Designing a minibinder against ribosomal RNA large subunit methyltransferase H

A surface that mixes oily side chains with charged and hydroxyl groups poses a chemical problem: a binder has to cover the nonpolar parts while compensating any polar group that it takes away from water. The site considered here, on ribosomal RNA large subunit methyltransferase H from Maridesulfovibrio salexigens, is such a surface. All structures and binding effects described below are computed, and none has been measured.

Target sequence: MSKLQFVWVGKLKEPFFRDACAHYTKKLGRFHKLDETILKDAPGKLPPMDKVQHEGKAIMARIKPSDMLICLDEKGKEMTSVELSKHLQRWTEDPNLTPTFVIGGPFGLADEVKNAARVKLSLSKMTLPHELARTMLLEQLYRAASILRGSPYHHV

Starting minibinder, 79 residues: MFFPSSSSSEAREEARRFMRFSRKLFEPRGEEELSEEEFRLFLRYLKKALASGFGGFSPELEAIFRKRYEELREEFRRR

The predicted pose of the binder on its target:
Amino acid sequence: MSKLQFVWVGKLKEPFFRDACAHYTKKLGRFHKLDETILKDAPGKLPPMDKVQHEGKAIMARIKPSDMLICLDEKGKEMTSVELSKHLQRWTEDPNLTPTFVIGGPFGLADEVKNAARVKLSLSKMTLPHELARTMLLEQLYRAASILRGSPYHHV
Amino acid sequence: MFFPSSSSSEAREEARRFMRFSRKLFEPRGEEELSEEEFRLFLRYLKKALASGFGGFSPELEAIFRKRYEELREEFRRR
């Protein structure tokens, strides 16, 4: 099974999002080996922009040359589930690269991370709460993986 | 939370309602009533947000959100 990596900023705080993300992580794990890294939140006293910069440095410190960095960005590329499935297949073709998904904390991603990303992916035209965005990413990747396997999930 | 200056007032109002209900749903204080109308608008907004970028909103994911809404509404009603 090809590997997918996730670098998350902060633990999921709400039990609802922990359960929802666990549900789709389990389903996606049937098709891919999953590796999740949870980075600590920036210190709570920092101003929002300093939190973003602190988080960005922590993200970049975890990124290896073999990591194919894919970040979520509202201004990123929108695509259909079929298009995402074809990209997922292409992204996993090279055994020397590992697709590595990153979502920012509540205040977004540092420019350093966005500029380093090989792909900027958009889930939505509008801002989503970051724990919801995490849930939606996992669901959409499961949907894309299901399309590649011919599974019935997508058609509903 | 920032609104683009070029956004229509209708689009900004819709985004505000979505974010307000999202906070009620995911960061509840136990003192605010959750209305079925607000939940329907939340789902409609979320479905619209995904329609241009990704194929369809999963019935499975909708059921997960509905269960959360029903649990919170039950907790409020018991007060």
């Amino acid at each position: 099974m090809s590997k997918l990596q996730f670098v998350w900023v902060g633990k999921l705080k709400e039990p609802f999002f922990r359960d929802a993300c666990a549900h789709y992580t389990k389903k996606l794990g049937r098709f891919h080996k999953l590796d999740e890294t949870i980075l600590k939140d920036a210190p709570g006293k920092l101003p929002p922009m300093d939190k973003v910069q602190h988080e960005g440095k922590a993200i970049m410190a975890r990124i290896k040359p073999s990591d194919m960095l894919i970040c979520l960005d509202e201004k990123g590329k929108e695509m259909t589930s079929v298009e995402l499935s074809k990209h997922l297949q292409r992204w996993t073709e090279d055994p020397n690269l590992t697709p590595t998904f990153v979502i920012g904390g509540p205040f977004g991603l540092a420019d350093e991370v966005k500029n380093a990303a090989r792909v900027k992916l958009s889930l939505s035209k509008m801002t989503l709460p970051h724990e919801l965005a995490r849930t939606m990413l996992l669901e959409q990747l499961y949907r894309a993986a299901s399309i590649l396997r011919g599974s019935p999930y997508h058609h509903v | 939370m920032f609104f683009p200056s070029s956004s229509s007032s209708e689009a900004r109002e819709e985004a505000r309602r979505f974010m307000r209900f999202s906070r009620k749903l995911f960061e509840p204080r136990g003192e605010e009533e959750l209305s079925e109308e607000e939940f329907r608008l939340f789902l409609r907004y979320l479905k619209k947000a995904l329609a241009s970028g990704f194929g369809g909103f999963s019935p499975e994911l909708e059921a997960i959100f509905r269960k959360r809404y029903e649990e919170l509404r039950e907790e409020f009603r018991r007060r």

In the starting model, the binder's first helix lays Phe18 and Met19 around target Pro129, and Phe26 against target Phe16 and Phe17. The second helix covers target Met126 and Met136, and the following loop sets binder Phe54 among target Leu84, Leu123 and Gln140. From the third helix, binder Glu60 reaches a polar cluster, while Ile64, Phe65 and Arg68 gather around target Phe16. Each trial modifies the running best, initially this design, and is compared with it.

Trial 1 makes F54Y/R68F. The bottom line on this pair is much poorer predicted binding. The variant cannot be placed reliably on the target, so its contacts are unknown. Tyrosine adds a hydroxyl where binder Phe54 sits against leucines, and phenylalanine replaces a flexible, charged side chain beside target Phe16. Either could be unwelcome, and this trial does not separate them. The starting design stays.

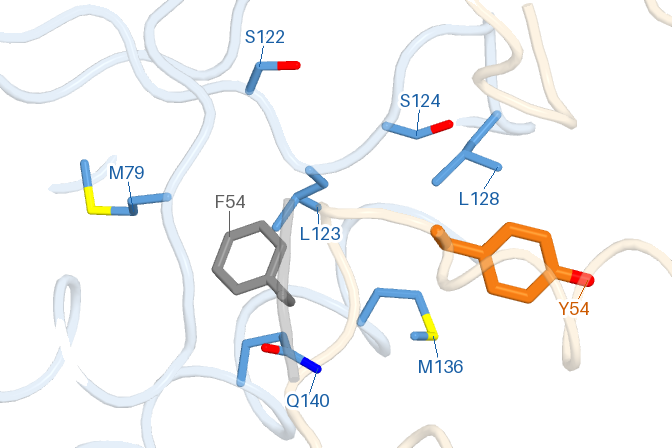
F54Y overlaid on the earlier pose, with the old side chain gray, the new one orange and target residues, including Leu123, Met136 and Gln140, blue. The close-ups each come from a single predicted structure, whose polar contacts are dashed; some don't hold up in repeat predictions, and the text doesn't count them.

Trial 2 makes E27N, in the loop after the first helix. With E27N installed, the design is predicted to be a far superior binder. The original glutamate only grazes target Glu14, whereas asparagine rests against it and forms a hydrogen bond. A neutral amide that can donate to a carboxylate is probably a better neighbor than another negative charge. This variant becomes the running best.

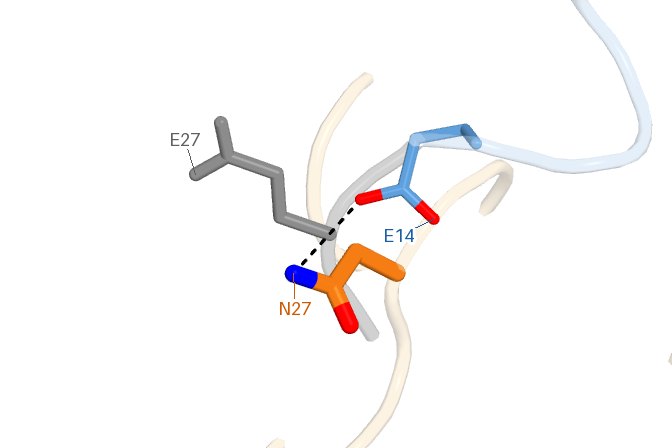
E27N beside target Glu14.

Trial 3 makes I64V, in the third helix. On this prediction, I64V would make binding weaker. Isoleucine spans target Phe16 and Tyr24, but valine, one carbon smaller, keeps only Phe16. Binder Glu60 also loses its hydrogen bond to target Tyr24, which suggests that nonpolar packing here supports the adjacent polar contact. Isoleucine is retained.

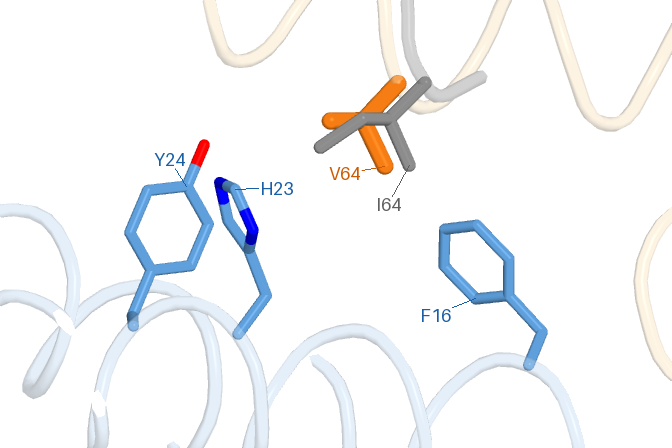
I64V with target Phe16, His23 and Tyr24.

Trial 4 makes L46F, in the second helix. Bottom line on L46F: much poorer computed binding. Leucine lies at the edge of contact with target Leu128 and Leu132, while phenylalanine presses against Leu132 and Met136. Binder Ser58 gains a hydrogen bond to target Glu139, but binder Phe18 changes partners and binder Tyr45 loses its hold on target Met126 and the Thr127 backbone. The ring seems to win its contacts by displacing its neighbors, and it is not kept.

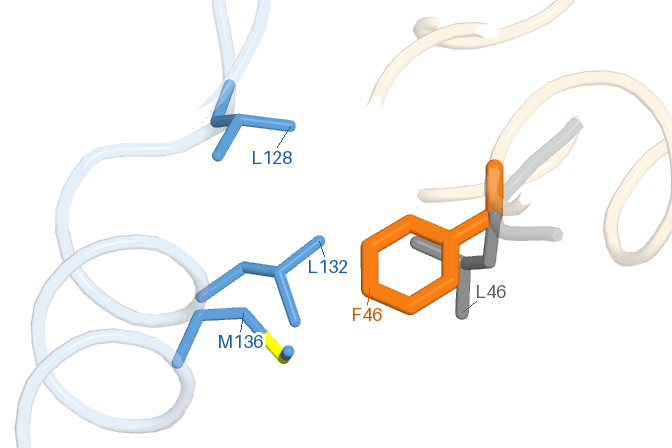
L46F with target Leu128, Leu132 and Met136.

Trial 5 makes S58N/F65Y. With both installed, the design is expected to be a far inferior binder, and no dependable binding arrangement emerges. In the running best, binder Ser58 hydrogen-bonds to target Tyr153, and binder Phe65 lies among target Phe16, Leu132 and Met136. A longer polar group may fit the loop badly, or a hydroxyl may be costly in that oily patch. Both substitutions are dropped.

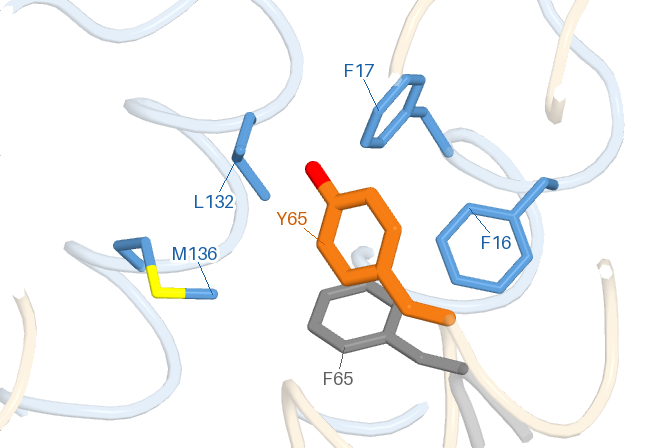
F65Y overlaid on the earlier pose, with target Phe16, Phe17, Leu132 and Met136.

Trial 6 makes F2G/R68Q. On this prediction, the pair would make binding much weaker. Glycine gives up the glancing contacts of binder Phe2 with target Pro106, Thr127 and Leu128, while binder Gln68 still lies against target Phe16. The binder shifts, gaining contacts around target His23 and Tyr24 but losing its hydrogen bonds to target Glu14 and the Thr127 backbone. The shift cannot be assigned to either substitution, and neither is kept.

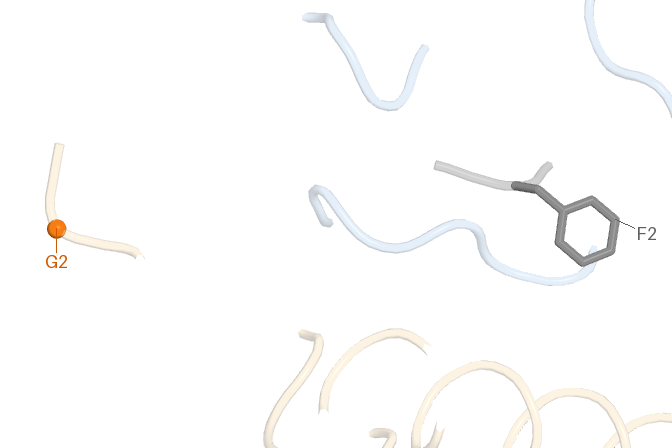
F2G with the old binder overlaid on the new pose and no target residue close enough to draw.

Trial 7 makes F3M/F26Y. The bottom line is much poorer modelled binding. Binder Met3 brushes target Pro106, where phenylalanine had no steady partner. Binder Tyr26 keeps target Phe16 but trades Phe17 for Pro15, and neighboring binder Asn27 lets go of target Glu14. The added hydroxyl may move the ring and the loop behind it, although F3M could contribute. The running best is unchanged.

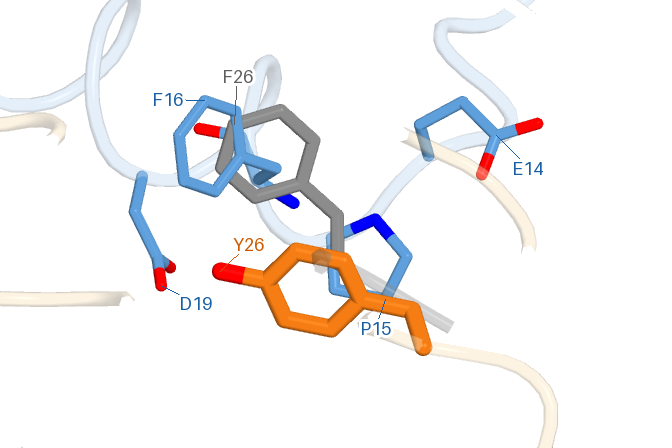
F26Y with the old binder overlaid on the new pose, near target Glu14, Pro15, Phe16 and Asp19.

Trial 8 makes M1L/A49V. With these installed, the model predicts a far inferior binder. Binder position 1 loses a faint contact with target Pro106. In the second helix, valine keeps target Met126 and adds Leu128, but the backbone hydrogen bond from binder Ala49 to target Ser124 disappears, as do hydrogen bonds to target Glu14 and Tyr24. A branched side chain may prevent the close approach that alanine allows. The pair is discarded.

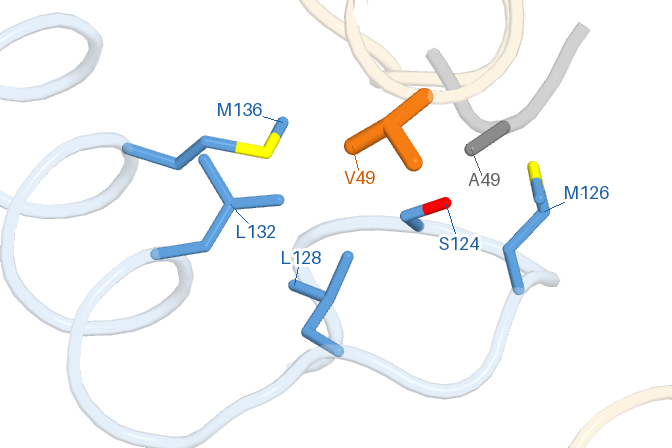
A49V with target Ser124, Met126, Leu128, Leu132 and Met136.

Trial 9 makes F26Y/E60A. On this prediction, binding would be much weaker, and the variant has no reliable placement. Binder Glu60 ordinarily hydrogen-bonds to target His23 and Tyr24 and forms a salt bridge with Lys27, none of which alanine's side chain can do. That is a plausible cause, but F26Y also appears in the unfavorable trial 7 and may share the responsibility. Neither is carried forward.

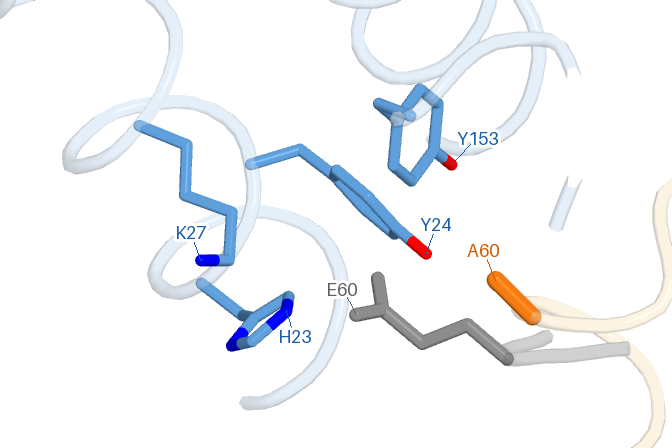
E60A with target His23, Tyr24, Lys27 and Tyr153.

Trial 10 makes Y45F/I64T. Bottom line on this pair: poorer predicted binding. Without its hydroxyl, binder residue 45 loses the hydrogen bond to the target Thr127 backbone and only skims Met126. Binder Thr64 keeps target Phe16 but misses Tyr24, just as valine does, again suggesting that reach matters there. The hydrogen bond from binder Asn27 to target Glu14 also goes, and the running best stands.

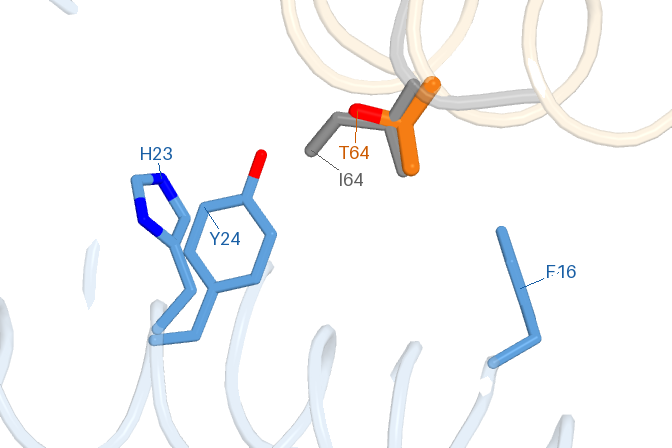
I64T with target Phe16, His23 and Tyr24.

Trial 11 makes K48A/E60I. With both installed, the design is computed to be a far inferior binder, with no trustworthy bound structure. Alanine removes the long chain that binder Lys48 rests on target Met126. Isoleucine at binder position 60 offers only hydrocarbon to a polar cluster. The result agrees with trial 9 in pointing to the carboxylate, though neither trial isolates it. Both original residues stay.

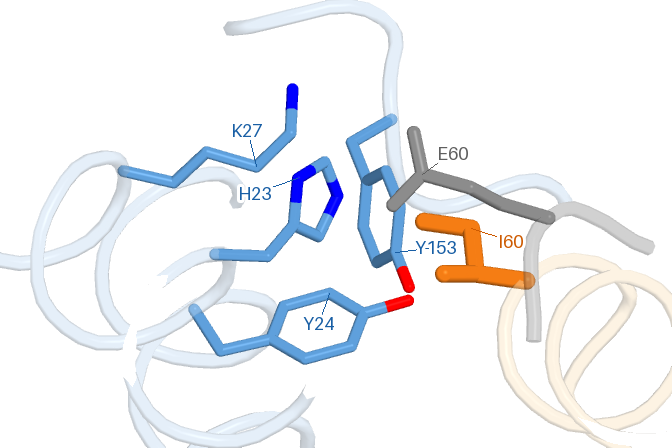
E60I overlaid on the earlier pose, with target His23, Tyr24, Lys27 and Tyr153.

Trial 12 makes A15V, in the first helix. On this prediction, A15V would make binding essentially no different. Valine settles against target Thr127, which alanine hardly reaches, and binder Ser58 gains a hydrogen bond to target Glu139. There appears to be room for the extra bulk but little reward for it, so alanine stays.

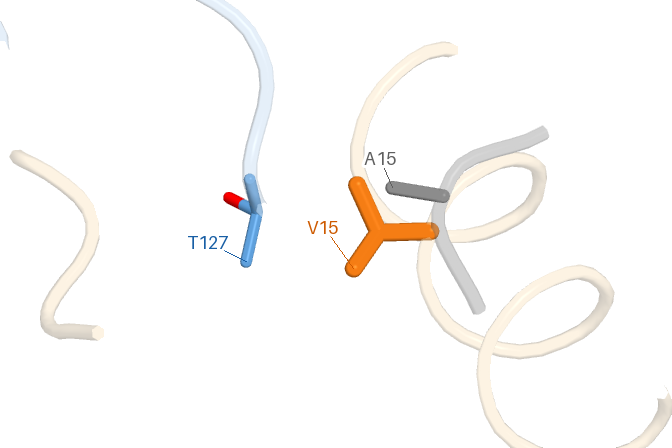
A15V beside target Thr127.

Trial 13 makes F3Y/F57L, both in loops. The bottom line is improved predicted binding. Binder position 3 has no lasting target contact before or after. Binder Leu57 grazes target Arg143, as phenylalanine did, and now Met136 as well. Such light contacts do not explain the gain or show which substitution supplies it. Both join E27N in the running best.

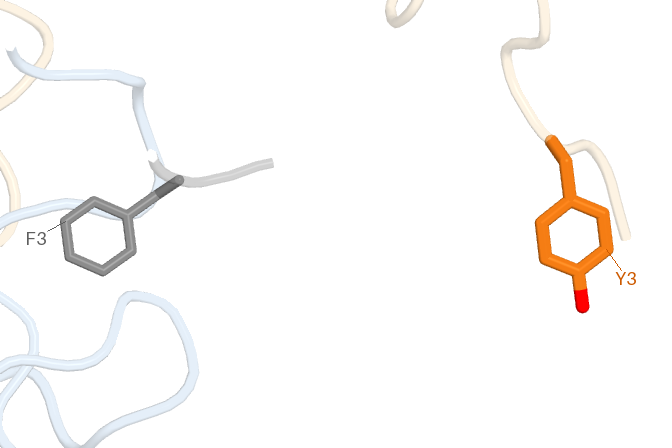
F3Y with the old binder overlaid on the new pose and no target residue near enough to show.

Trial 14 makes R29K, in the loop after the first helix. With R29K installed, the design is predicted to be a roughly equivalent binder. Neither side chain engages the target steadily, and the positive charge is conserved, so little probably changes at the interface. Arginine is retained.

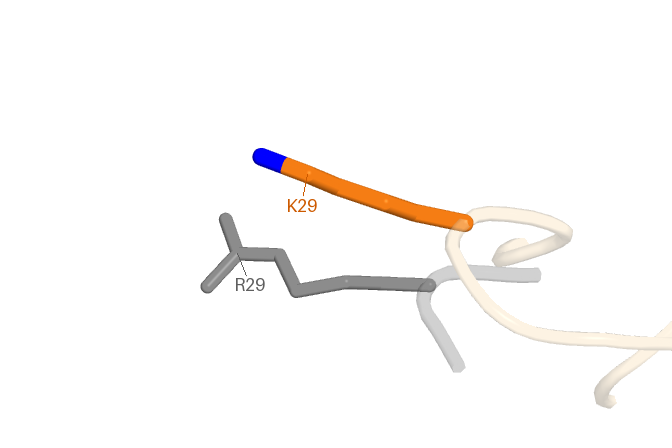
R29K, with no target residue within drawing distance.

Trial 15 makes S9P, early in the first helix. On this prediction, S9P would leave binding about the same. Neither residue holds a contact with the target. Proline is often tolerated near the start of a helix, where its missing backbone NH matters less, and that may apply here. Serine stays.

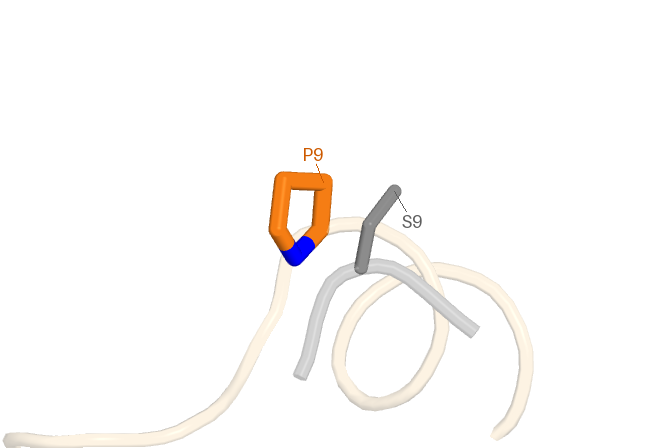
S9P, with no target residue close enough to draw.

Trial 16 makes F26K/S58Y. Bottom line on this pair: much poorer computed binding, with no credible placement. Lysine brings a charge to where binder Phe26 meets target Phe16 and Phe17. Tyrosine brings a large ring to where binder Ser58 now hydrogen-bonds to target Glu139 and Tyr153. Either mismatch could be enough, and neither substitution is kept.

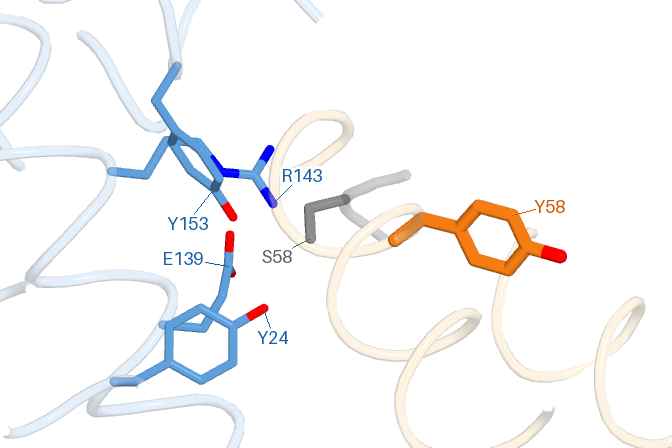
S58Y overlaid on the earlier pose, with target Tyr24, Glu139, Arg143 and Tyr153.

Trial 17 makes R68F alone. With R68F installed, the design is expected to be a far inferior binder. Arginine lies against target Phe16, whereas the variant finds no convincing position on the target. A rigid ring may not fit where a flexible chain does, even beside an aromatic partner. R68F could therefore account for trial 1, which leaves the effect of F54Y unknown. Arginine stays.

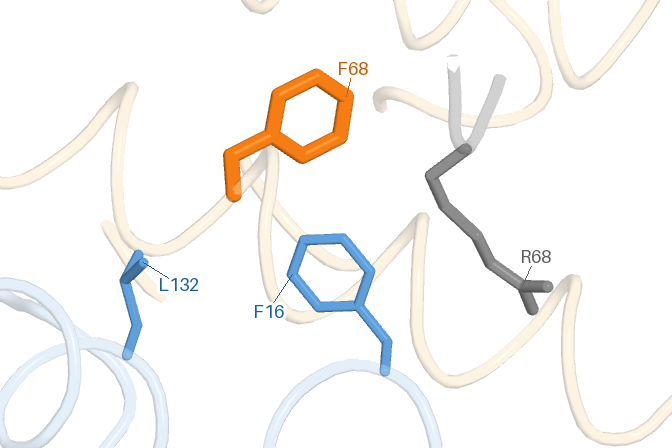
R68F overlaid on the earlier pose, with target Phe16 and Leu132.

Trial 18 makes L57P/F76W. On this prediction, the pair would make binding stronger. Binder Pro57 touches target Met136 and Arg143 only lightly, like leucine, and position 76 in the third helix still has no steady target partner. Elsewhere, binder Phe54 gains target Thr80 and Ser81, binder Phe18 trades target Pro129 for Met126, and binder Tyr45 loses its packing and hydrogen bond. Proline may stiffen the loop in a useful shape, but its effect is not separated from that of tryptophan. Both enter the running best.

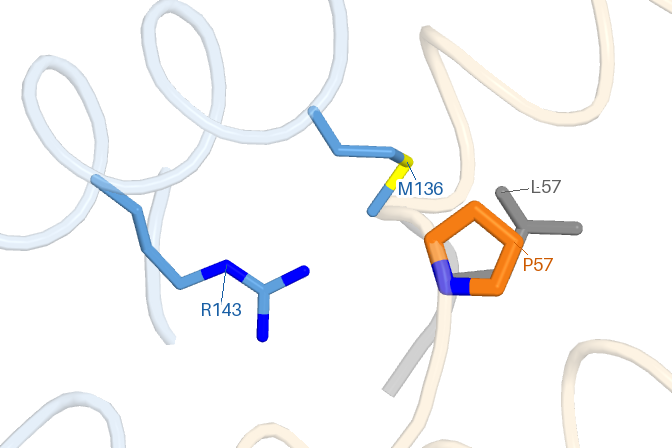
L57P with target Met136 and Arg143.

Trial 19 makes Y45R, in the second helix. The bottom line is much poorer predicted binding. Tyrosine by now only skims target Met126, and arginine does the same, so local contacts do not explain the drop. Further away, binder Glu60 loses its hydrogen bond to target Tyr24, and binder Ile64 parts from that ring. Binder Tyr45 may help to hold the helices in position, and it is retained.

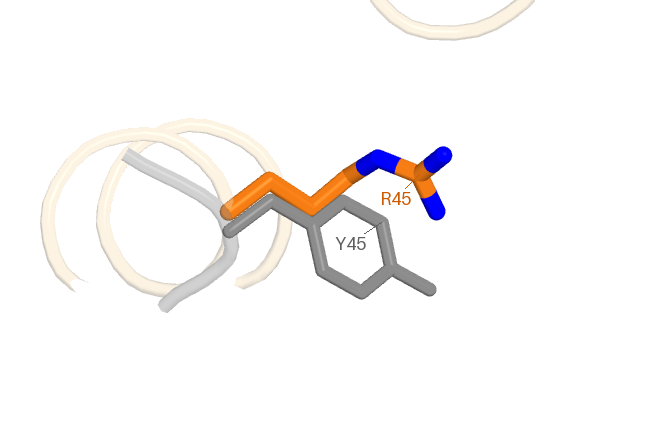
Y45R, with no target residue near enough to show.

The best design overall comes from trial 18. It carries F3Y/E27N/F57P/F76W relative to the start, is predicted to bind far better, and has a confidently modelled interface.

Final sequence: MFYPSSSSSEAREEARRFMRFSRKLFNPRGEEELSEEEFRLFLRYLKKALASGFGGPSPELEAIFRKRYEELREEWRRR

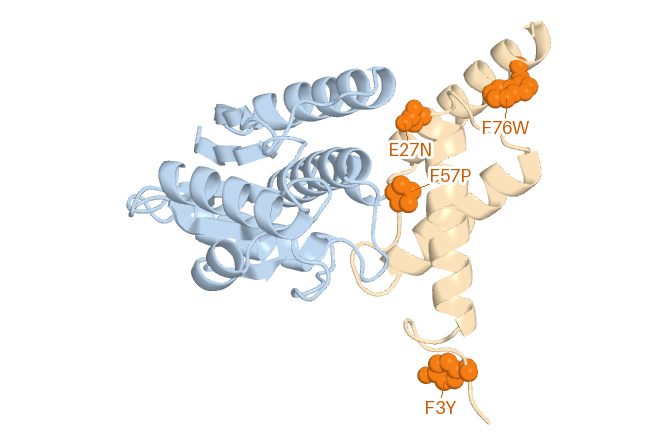
The whole final complex, with the target pale blue, the binder pale orange and the side chains that differ from the start as orange spheres.

The predictions favor a closely fitted nonpolar center. Binder Phe26, Ile64, Phe65 and the flexible Arg68 surround target Phe16, with position 64 long enough to reach target Tyr24 too. Binder Phe18, Met19 and the small Ala49 cover the target stretch from Met126 to Leu132, and binder Leu61 meets target Met136. Binder Phe54 lies against target Leu84 and Leu123 while pairing its backbone with that of target Met79.

Around that center, the predictions favor matched polar partners. The clearest case is a neutral amide at binder position 27, facing target Glu14. Paired substitutions also support a small hydroxyl at binder position 58 for target Glu139 and Tyr153, and a carboxylate at binder position 60 for target His23, Tyr24 and Lys27. Binder Tyr3, Pro57 and Trp76 belong to favorable pairs, although their separate contributions are unknown.

Single substitutions argue against an acid at binder position 27, arginine at 45, phenylalanine at 46 or 68, and a shorter side chain at 64. Paired ones cast less certain doubt on tyrosine at 26 or 65 and valine at 49. In these models, added bulk is best avoided wherever its new contacts come at the expense of the packing and hydrogen bonds already in place.